# Mutations in a minibinder against a DUF86 domain-containing protein

The target is a DUF86 domain-containing protein from Flavobacterium.

Target sequence: MAKSFAHCKAIGVKENYDFAETEAYDALIIKLTRNSDVFFQQIVKGYFKLKGEDHLFFIDRLNLLEKIGVIDSADALMELKSFRNQAVHEYSAVAFQELYEEAVQLTPFFQKTVSDFTNYLKREGAL

Starting binder sequence: NVTVADIKRVAREARRGATPELRREWRRLKREAQAAVAAGGGPAADLLVVVYKLLRVELSDEVDPD

Structure prediction before any mutation:
Amino acid sequence: MAKSFAHCKAIGVKENYDFAETEAYDALIIKLTRNSDVFFQQIVKGYFKLKGEDHLFFIDRLNLLEKIGVIDSADALMELKSFRNQAVHEYSAVAFQELYEEAVQLTPFFQKTVSDFTNYLKREGAL
Amino acid sequence: NVTVADIKRVAREARRGATPELRREWRRLKREAQAAVAAGGGPAADLLVVVYKLLRVELSDEVDPD
């Protein structure tokens, strides 16, 4: 994901993209959506299950992430979920320029969230 | 038996450049963590899987290209 992000930043946001540039953005979007799904649905969920919190709904797990300081608010994580849903839908129907802009904006936010969760696990002695 | 320390070591080395040997070791760590869960492994095995997946998300370009 980091290499795909650097590549897309070098291309920048434009009105038109050639085939190689489109492939670079598509690769970033696929990695962002896959990695965010794995992070929230498997990693975060799996960790809170270890802590005896396996009865929680998705929103409760987001609230716990906010409480431990991994995110500023649960609403910020809903933007990543909305992006994932939009990415799947918009490839079938709509102009991709806005999706490319969002991918570049959300990638550093997601990378920071993963890093902050990793640091939290280190402080907890899990890492 | 795989440990959290093993997963952390391989992830650290892979950040500098994943070789075919490191990619094979990474896949072995996955299999061993999954086997520990399948054997009824409890919290220690579940932690290995969480750690493996977390570090894989950080290293996806290096250890398991799409």

All structures and binding effects described here are model predictions, and experiments might show something different.

1. The first design changes Leu54 to Phe in the binder's third helix. In the starting design, which is the initial running best, this leucine nestles among the target's Phe39, Ile43, Phe117, Thr118 and Leu121. Predicted binding is greatly reduced. The model finds no reliable arrangement for the complex. Both side chains are hydrophobic, so the likely problem is shape: a large, rigid ring may not fit where leucine does.

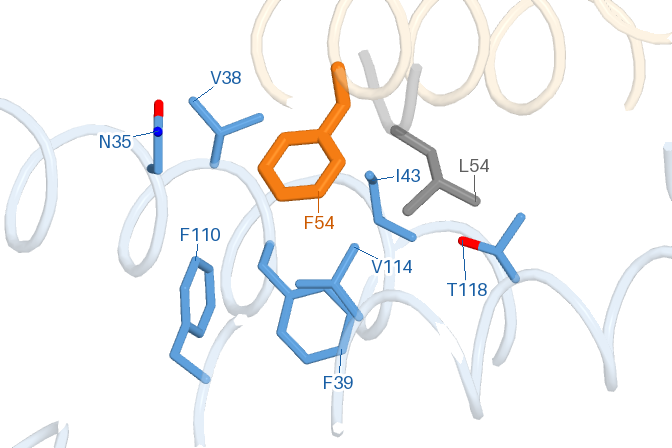
Leu54 to Phe near the target's Phe39, Ile43 and Thr118, with the old side chain gray, the new one orange and target residues blue. Only one of the repeated predictions is pictured each time, with dashes for its possible hydrogen bonds; the text follows the consensus of the predictions, so the two can differ.

2. The mutation is Asp61 to Glu, also in the third helix. The aspartate hydrogen-bonds to the backbone of the target's Met1, Ala2 and Lys3. The predicted effect is strongly negative, and the binder's placement becomes uncertain. Since the charge is the same, glutamate's extra methylene probably carries the carboxylate out of register with those backbone groups.

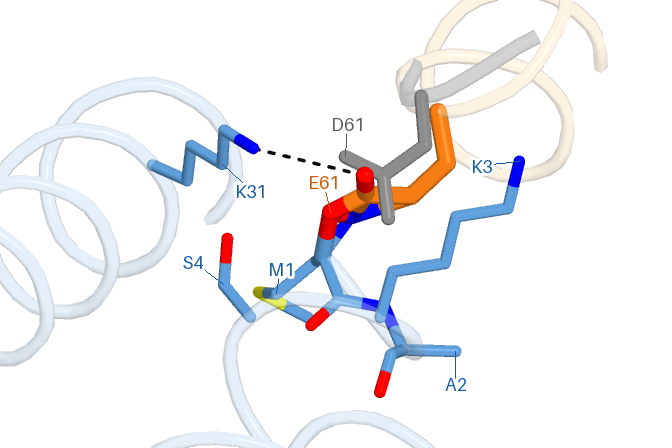
Asp61 to Glu beside the target's Met1, Ala2 and Lys3.

3. In the binder's first helix, Val4 to Trp replaces a residue that rests against Leu127, the target's last residue. This design is far less likely to bind, by the model, which cannot dock it with confidence. The bulky indole may crowd the end of the target chain or disturb the binder's own helix packing.

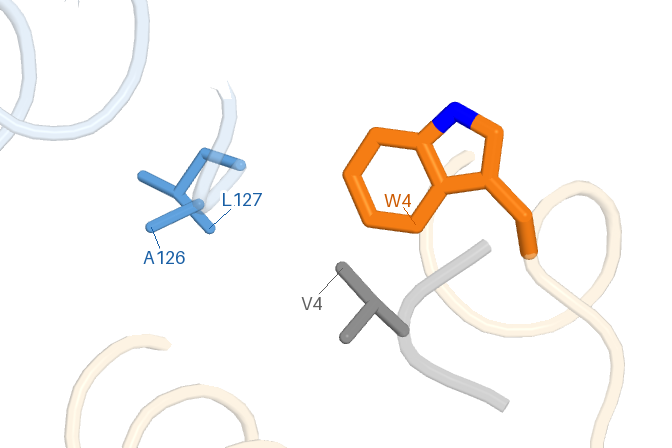
Val4 to Trp, with the variant laid onto the earlier design's pose near the target's Ala126 and Leu127.

4. Ala14 to Leu alters a first-helix position that has no lasting contact with the target. Predicted binding is improved, and this design becomes the running best. The leucine also stays clear of the target, although the binder's Asp66 gains a salt bridge to target Lys31. The effect may be indirect, through packing within the binder, but the contacts do not establish a cause.

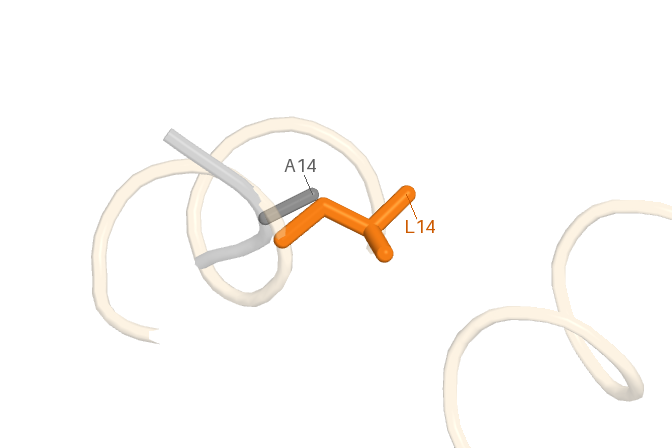
Ala14 to Leu, with no target residue close enough to be drawn.

5. Next comes Glu58 to Asn in the third helix. The glutamate lies against the target's Val114 and Thr118 and hydrogen-bonds to the threonine. Predicted binding is essentially unchanged, so the running best stands. The shorter, neutral asparagine only grazes these residues, which suggests that neither the hydrogen bond nor the negative charge is indispensable here.

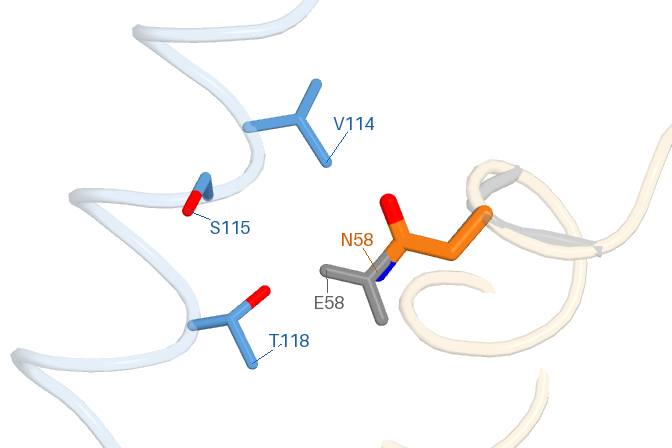
Glu58 to Asn near the target's Val114, Ser115 and Thr118.

6. Val57 to Ala trims a third-helix side chain seated against the target's Asn35, Phe110 and Val114. The mutation is expected to hurt badly, and no dependable complex emerges. Valine's branched methyl groups probably fill a largely nonpolar hollow that alanine would leave partly empty.

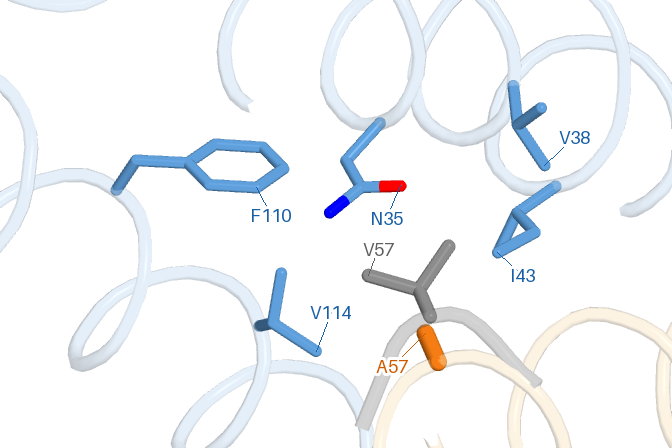
Val57 to Ala among the target's Asn35, Val38, Phe110 and Val114.

7. This design combines Val4 to Leu with Leu54 to Ile. In the running best, Val4 only brushes target Ala126, while Leu54 occupies the pocket lined by the target's Phe39, Ile43, Phe117, Thr118 and Leu121. Predicted binding is reduced. Leu4 remains in faint contact with Ala126, and Ile54 exchanges Phe39 for Val114 while keeping the other neighbors. Isoleucine branches closer to the backbone and may fit the pocket less well, but either mutation could be responsible.

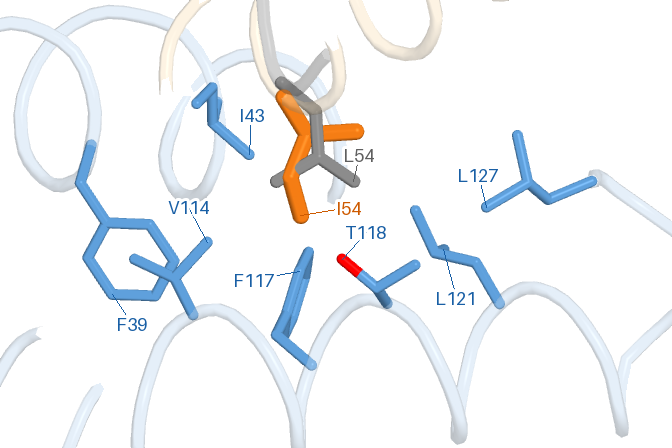
Leu54 to Ile among the target's Phe39, Ile43, Val114, Phe117, Thr118 and Leu121.

8. Two binder lysines change together, Lys8 to Met in the first helix and Lys53 to Ser in the third. Lys8 touches target Leu127 and hydrogen-bonds to its backbone; Lys53 hydrogen-bonds to target Gln42 and lies along both Gln42 and Ile43. The predicted effect is positive, and both mutations enter the running best. Met8 hardly reaches Leu127, and Ser53 keeps only Ile43. Elsewhere, the binder's Asp46 gains a salt bridge to target Lys49, while Leu54 loses touch with the target's Phe39 and Leu121. Removing long, charged side chains may let the binder settle more favorably despite the lost hydrogen bonds, though neither mutation can be credited alone.

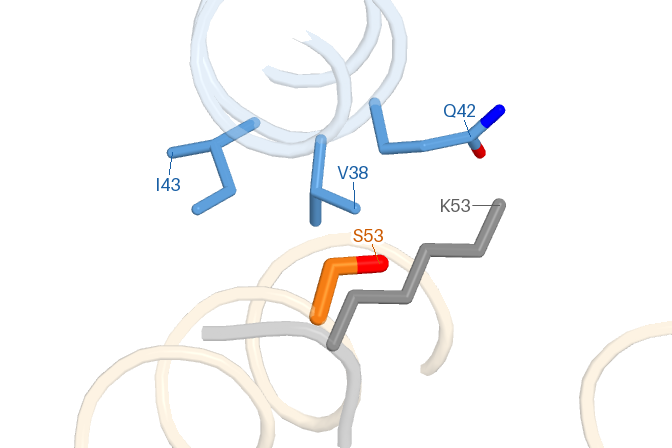
Lys53 to Ser beside the target's Val38, Gln42 and Ile43.

9. Asp46 to Tyr falls near the start of the third helix, where the aspartate touches the target's Lys49 and Leu50 and forms the salt bridge with Lys49. By the model, this design is more likely to bind, and it takes over as the running best. Tyrosine gives up the salt bridge but keeps both neighbors. The binder's Val50 now reaches target Tyr47, while Leu54 draws away from target Thr118. A broad ring plausibly covers the leucine and the hydrocarbon stem of the lysine well enough to outweigh an exposed ion pair.

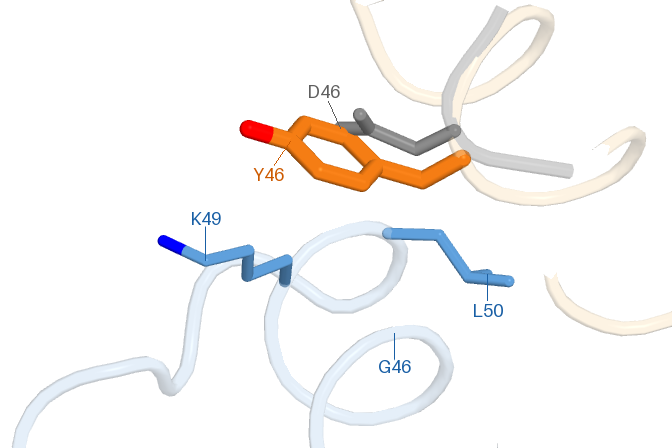
Asp46 to Tyr near the target's Gly46, Lys49 and Leu50.

10. Leu54 to Ala shortens the binder side chain that now contacts the target's Ile43 and Phe117. The mutation is expected to hurt, and it is not kept. Alanine retains Ile43 but cannot reach Phe117, and a new contact between binder Val50 and target Leu121 evidently does not compensate. Taken with the phenylalanine result, this suggests a pocket that needs filling but has limited room.

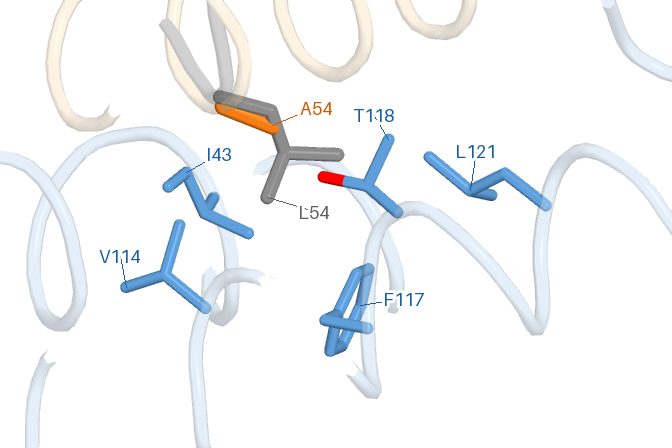
Leu54 to Ala near the target's Ile43, Phe117 and Leu121.

11. Glu58 to Arg reverses the charge of the binder residue that touches target Val114 and hydrogen-bonds to Thr118. Predicted binding is reduced. Arginine lies against both residues without the hydrogen bond and brings its positive charge close to target Lys122. Among other shifts, the binder's Leu54 loses target Phe117, and Asp61 loses its hydrogen bond to the target's Met1 backbone. Because neutral asparagine is tolerated here, repulsion or added bulk is a likelier cause than the missing bond to Thr118.

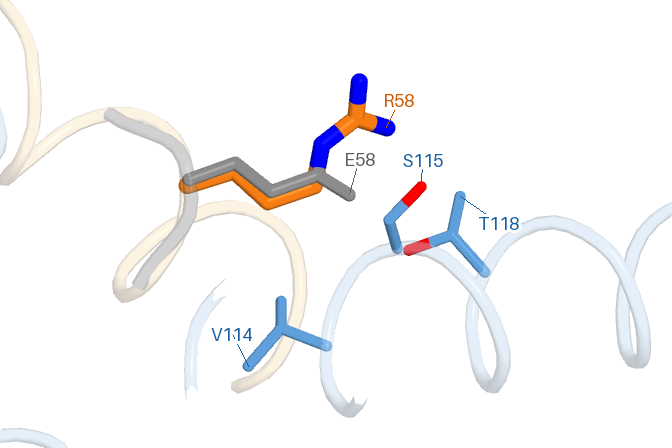
Glu58 to Arg near the target's Val114, Ser115 and Thr118.

12. With Arg56 to Asp, the third helix loses a positive charge that sits close to the target's Arg34. The model finds binding about as likely as before, and the running best keeps its arginine. Asp56 makes no persistent target contact, while the binder's Asp64 goes from simply touching Arg34 to forming a salt bridge with it. The original repulsion probably costs little, perhaps because water screens it.

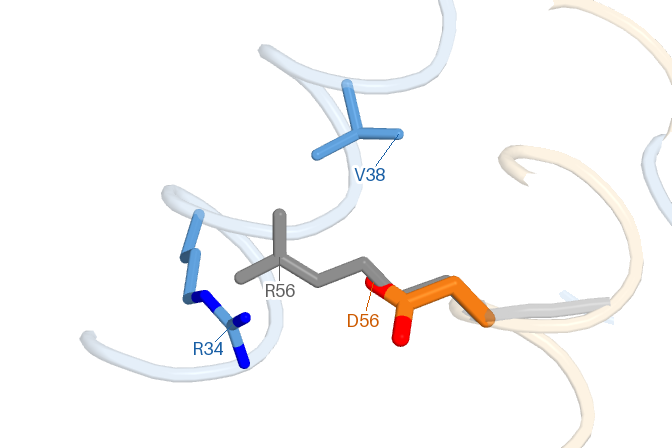
Arg56 to Asp near the target's Arg34 and Val38.

13. Leu47 to Pro is paired with Glu58 to Asp, both in the third helix. Leu47 leans on the target's Leu50 and Ala126, and Glu58 meets the target's Val114 and Thr118. Predicted binding is sharply reduced, with no trustworthy placement of the binder. Proline lacks the amide hydrogen used in helical hydrogen bonding and offers less hydrophobic reach than leucine. That makes it a plausible culprit, although the aspartate may contribute.

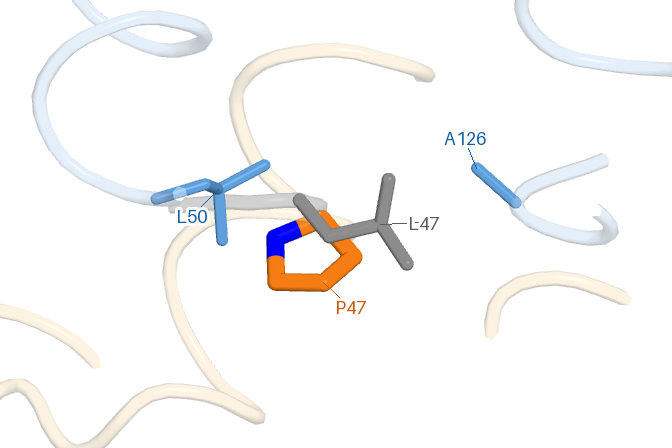
Leu47 to Pro beside the target's Leu50 and Ala126.

14. The binder receives Tyr46 to Gln and Glu58 to Thr. Tyr46 covers the target's Lys49 and Leu50, and Glu58 touches target Val114 and hydrogen-bonds to Thr118. The predicted effect is strongly negative. Gln46 still meets Lys49 and Leu50 and adds target Gly46, but Thr58 makes only glancing contact, and binder Val50 loses target Tyr47. Loss of the aromatic surface may matter, as may threonine's modest helix propensity; their shares cannot be separated.

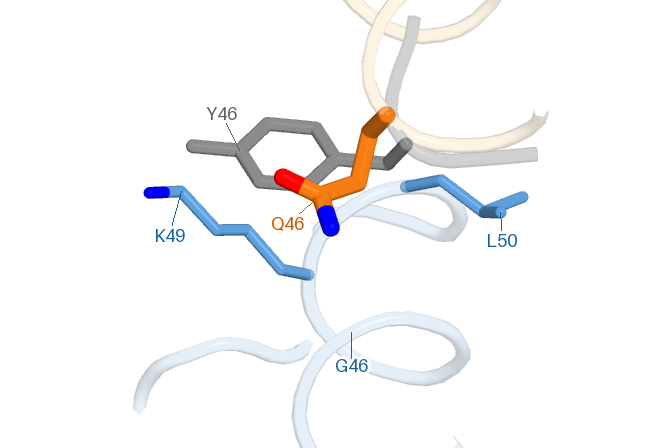
Tyr46 to Gln near the target's Gly46, Lys49 and Leu50.

15. Ser60 to Thr adds a methyl group to a third-helix residue that hydrogen-bonds to target Asn35 and the backbone of Met1. Predicted binding stays about the same, and the mutation is not carried forward. Threonine keeps the bond to Asn35 and trades the other for nonbonded contact with the target's Met1 and Lys31. The exchange appears roughly even, suggesting that either small hydroxyl side chain suits this spot.

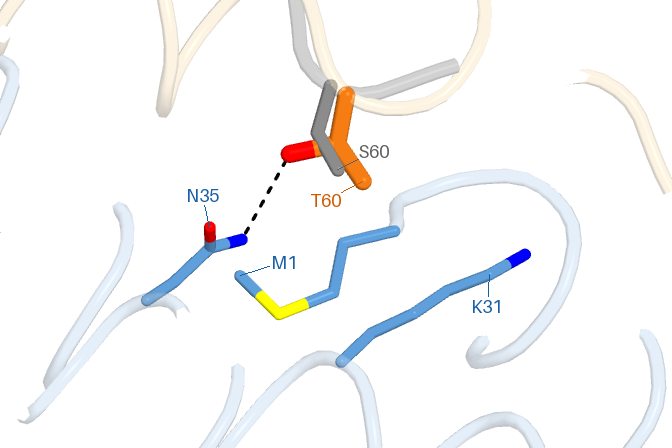
Ser60 to Thr among the target's Met1, Lys31 and Asn35.

16. At the end of the binder's C-terminal loop, Asp66 to Thr replaces the salt-bridge partner of target Lys31. The predicted effect is neutral, leaving the running best in place. Thr66 hydrogen-bonds to Lys31 through its backbone, and binder Asp64 gains a salt bridge to target Arg34. The tail seems able to swap one polar contact for another.

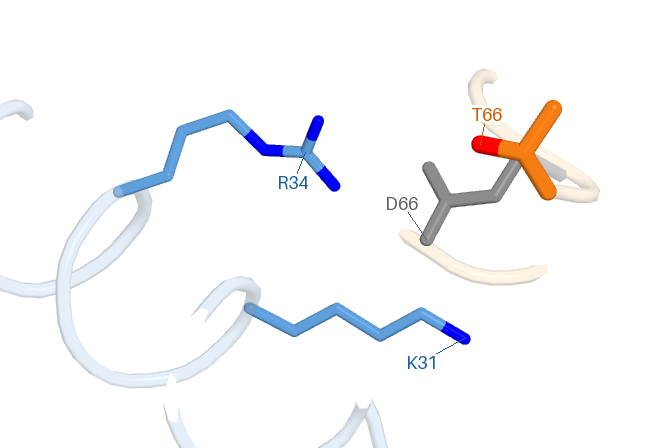
Asp66 to Thr near the target's Lys31 and Arg34.

17. This design joins Tyr46 to Thr with Glu58 to Asp, replacing the binder's ring against target Lys49 and Leu50 and shortening the acid that meets target Val114 and Thr118. It is less likely to bind, by the model. Thr46 touches the target's Gly46, Lys49 and Leu50, but Asp58 has no stable partner. The binder's Leu47 and Val50 also lose target Ala126 and Tyr47, respectively. The result fits a preference for a large ring at position 46, though the mutation at 58 prevents a firm attribution.

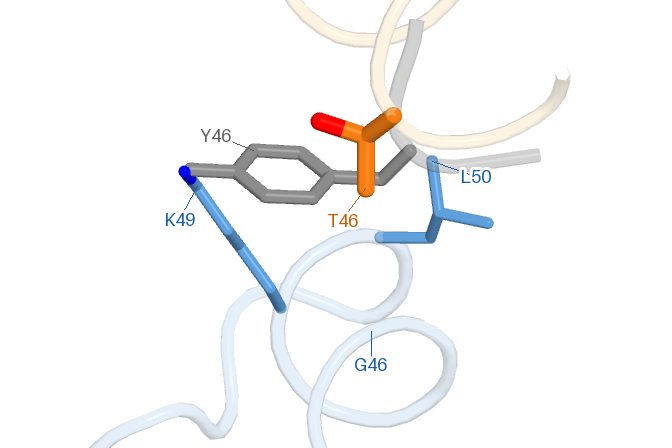
Tyr46 to Thr near the target's Gly46, Lys49 and Leu50.

The overall best is design 9, which carries Lys8 to Met, Ala14 to Leu, Asp46 to Tyr and Lys53 to Ser. Its predicted binding is greatly improved over the start, and its interface is modelled with confidence.

Final binder sequence: NVTVADIMRVARELRRGATPELRREWRRLKREAQAAVAAGGGPAAYLLVVVYSLLRVELSDEVDPD

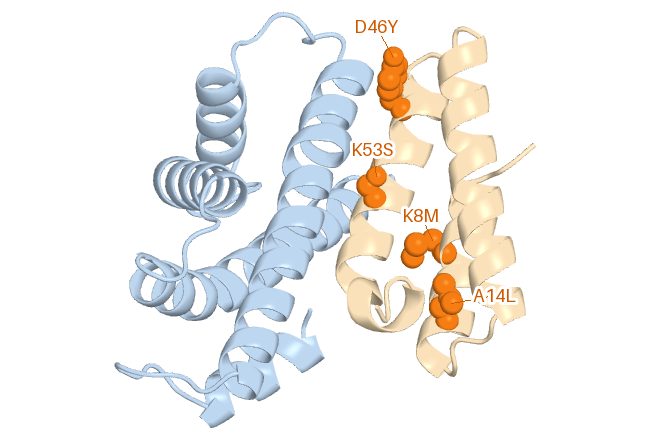
The whole final complex, with the target pale blue, the binder pale orange and the side chains that differ from the start as orange spheres.

Against this target, the predictions favor a helix with closely fitted hydrophobic side chains and a precise polar anchor. Binder position 54 prefers leucine against the target's Ile43 and Phe117, over either phenylalanine or alanine. Position 57 needs valine's bulk beside target Phe110 and Val114. Position 61 favors aspartate, whose length appears matched to the target's N-terminal backbone. Tyrosine is favored at 46, over the target's Lys49 and Leu50, and the binder's Leu47, Val50 and Val51 extend the nonpolar face. The model also prefers leucine at 14, away from the interface, and Met8 with Ser53 as a pair.

The predictions leave more freedom at binder positions 56, 60 and 66, and allow either glutamate or asparagine at 58. They argue against tryptophan at 4, a longer acid at 61, arginine at 58 near target Lys122, and probably proline at 47. Here, a good fit appears to count for more than keeping every exposed hydrogen bond or salt bridge.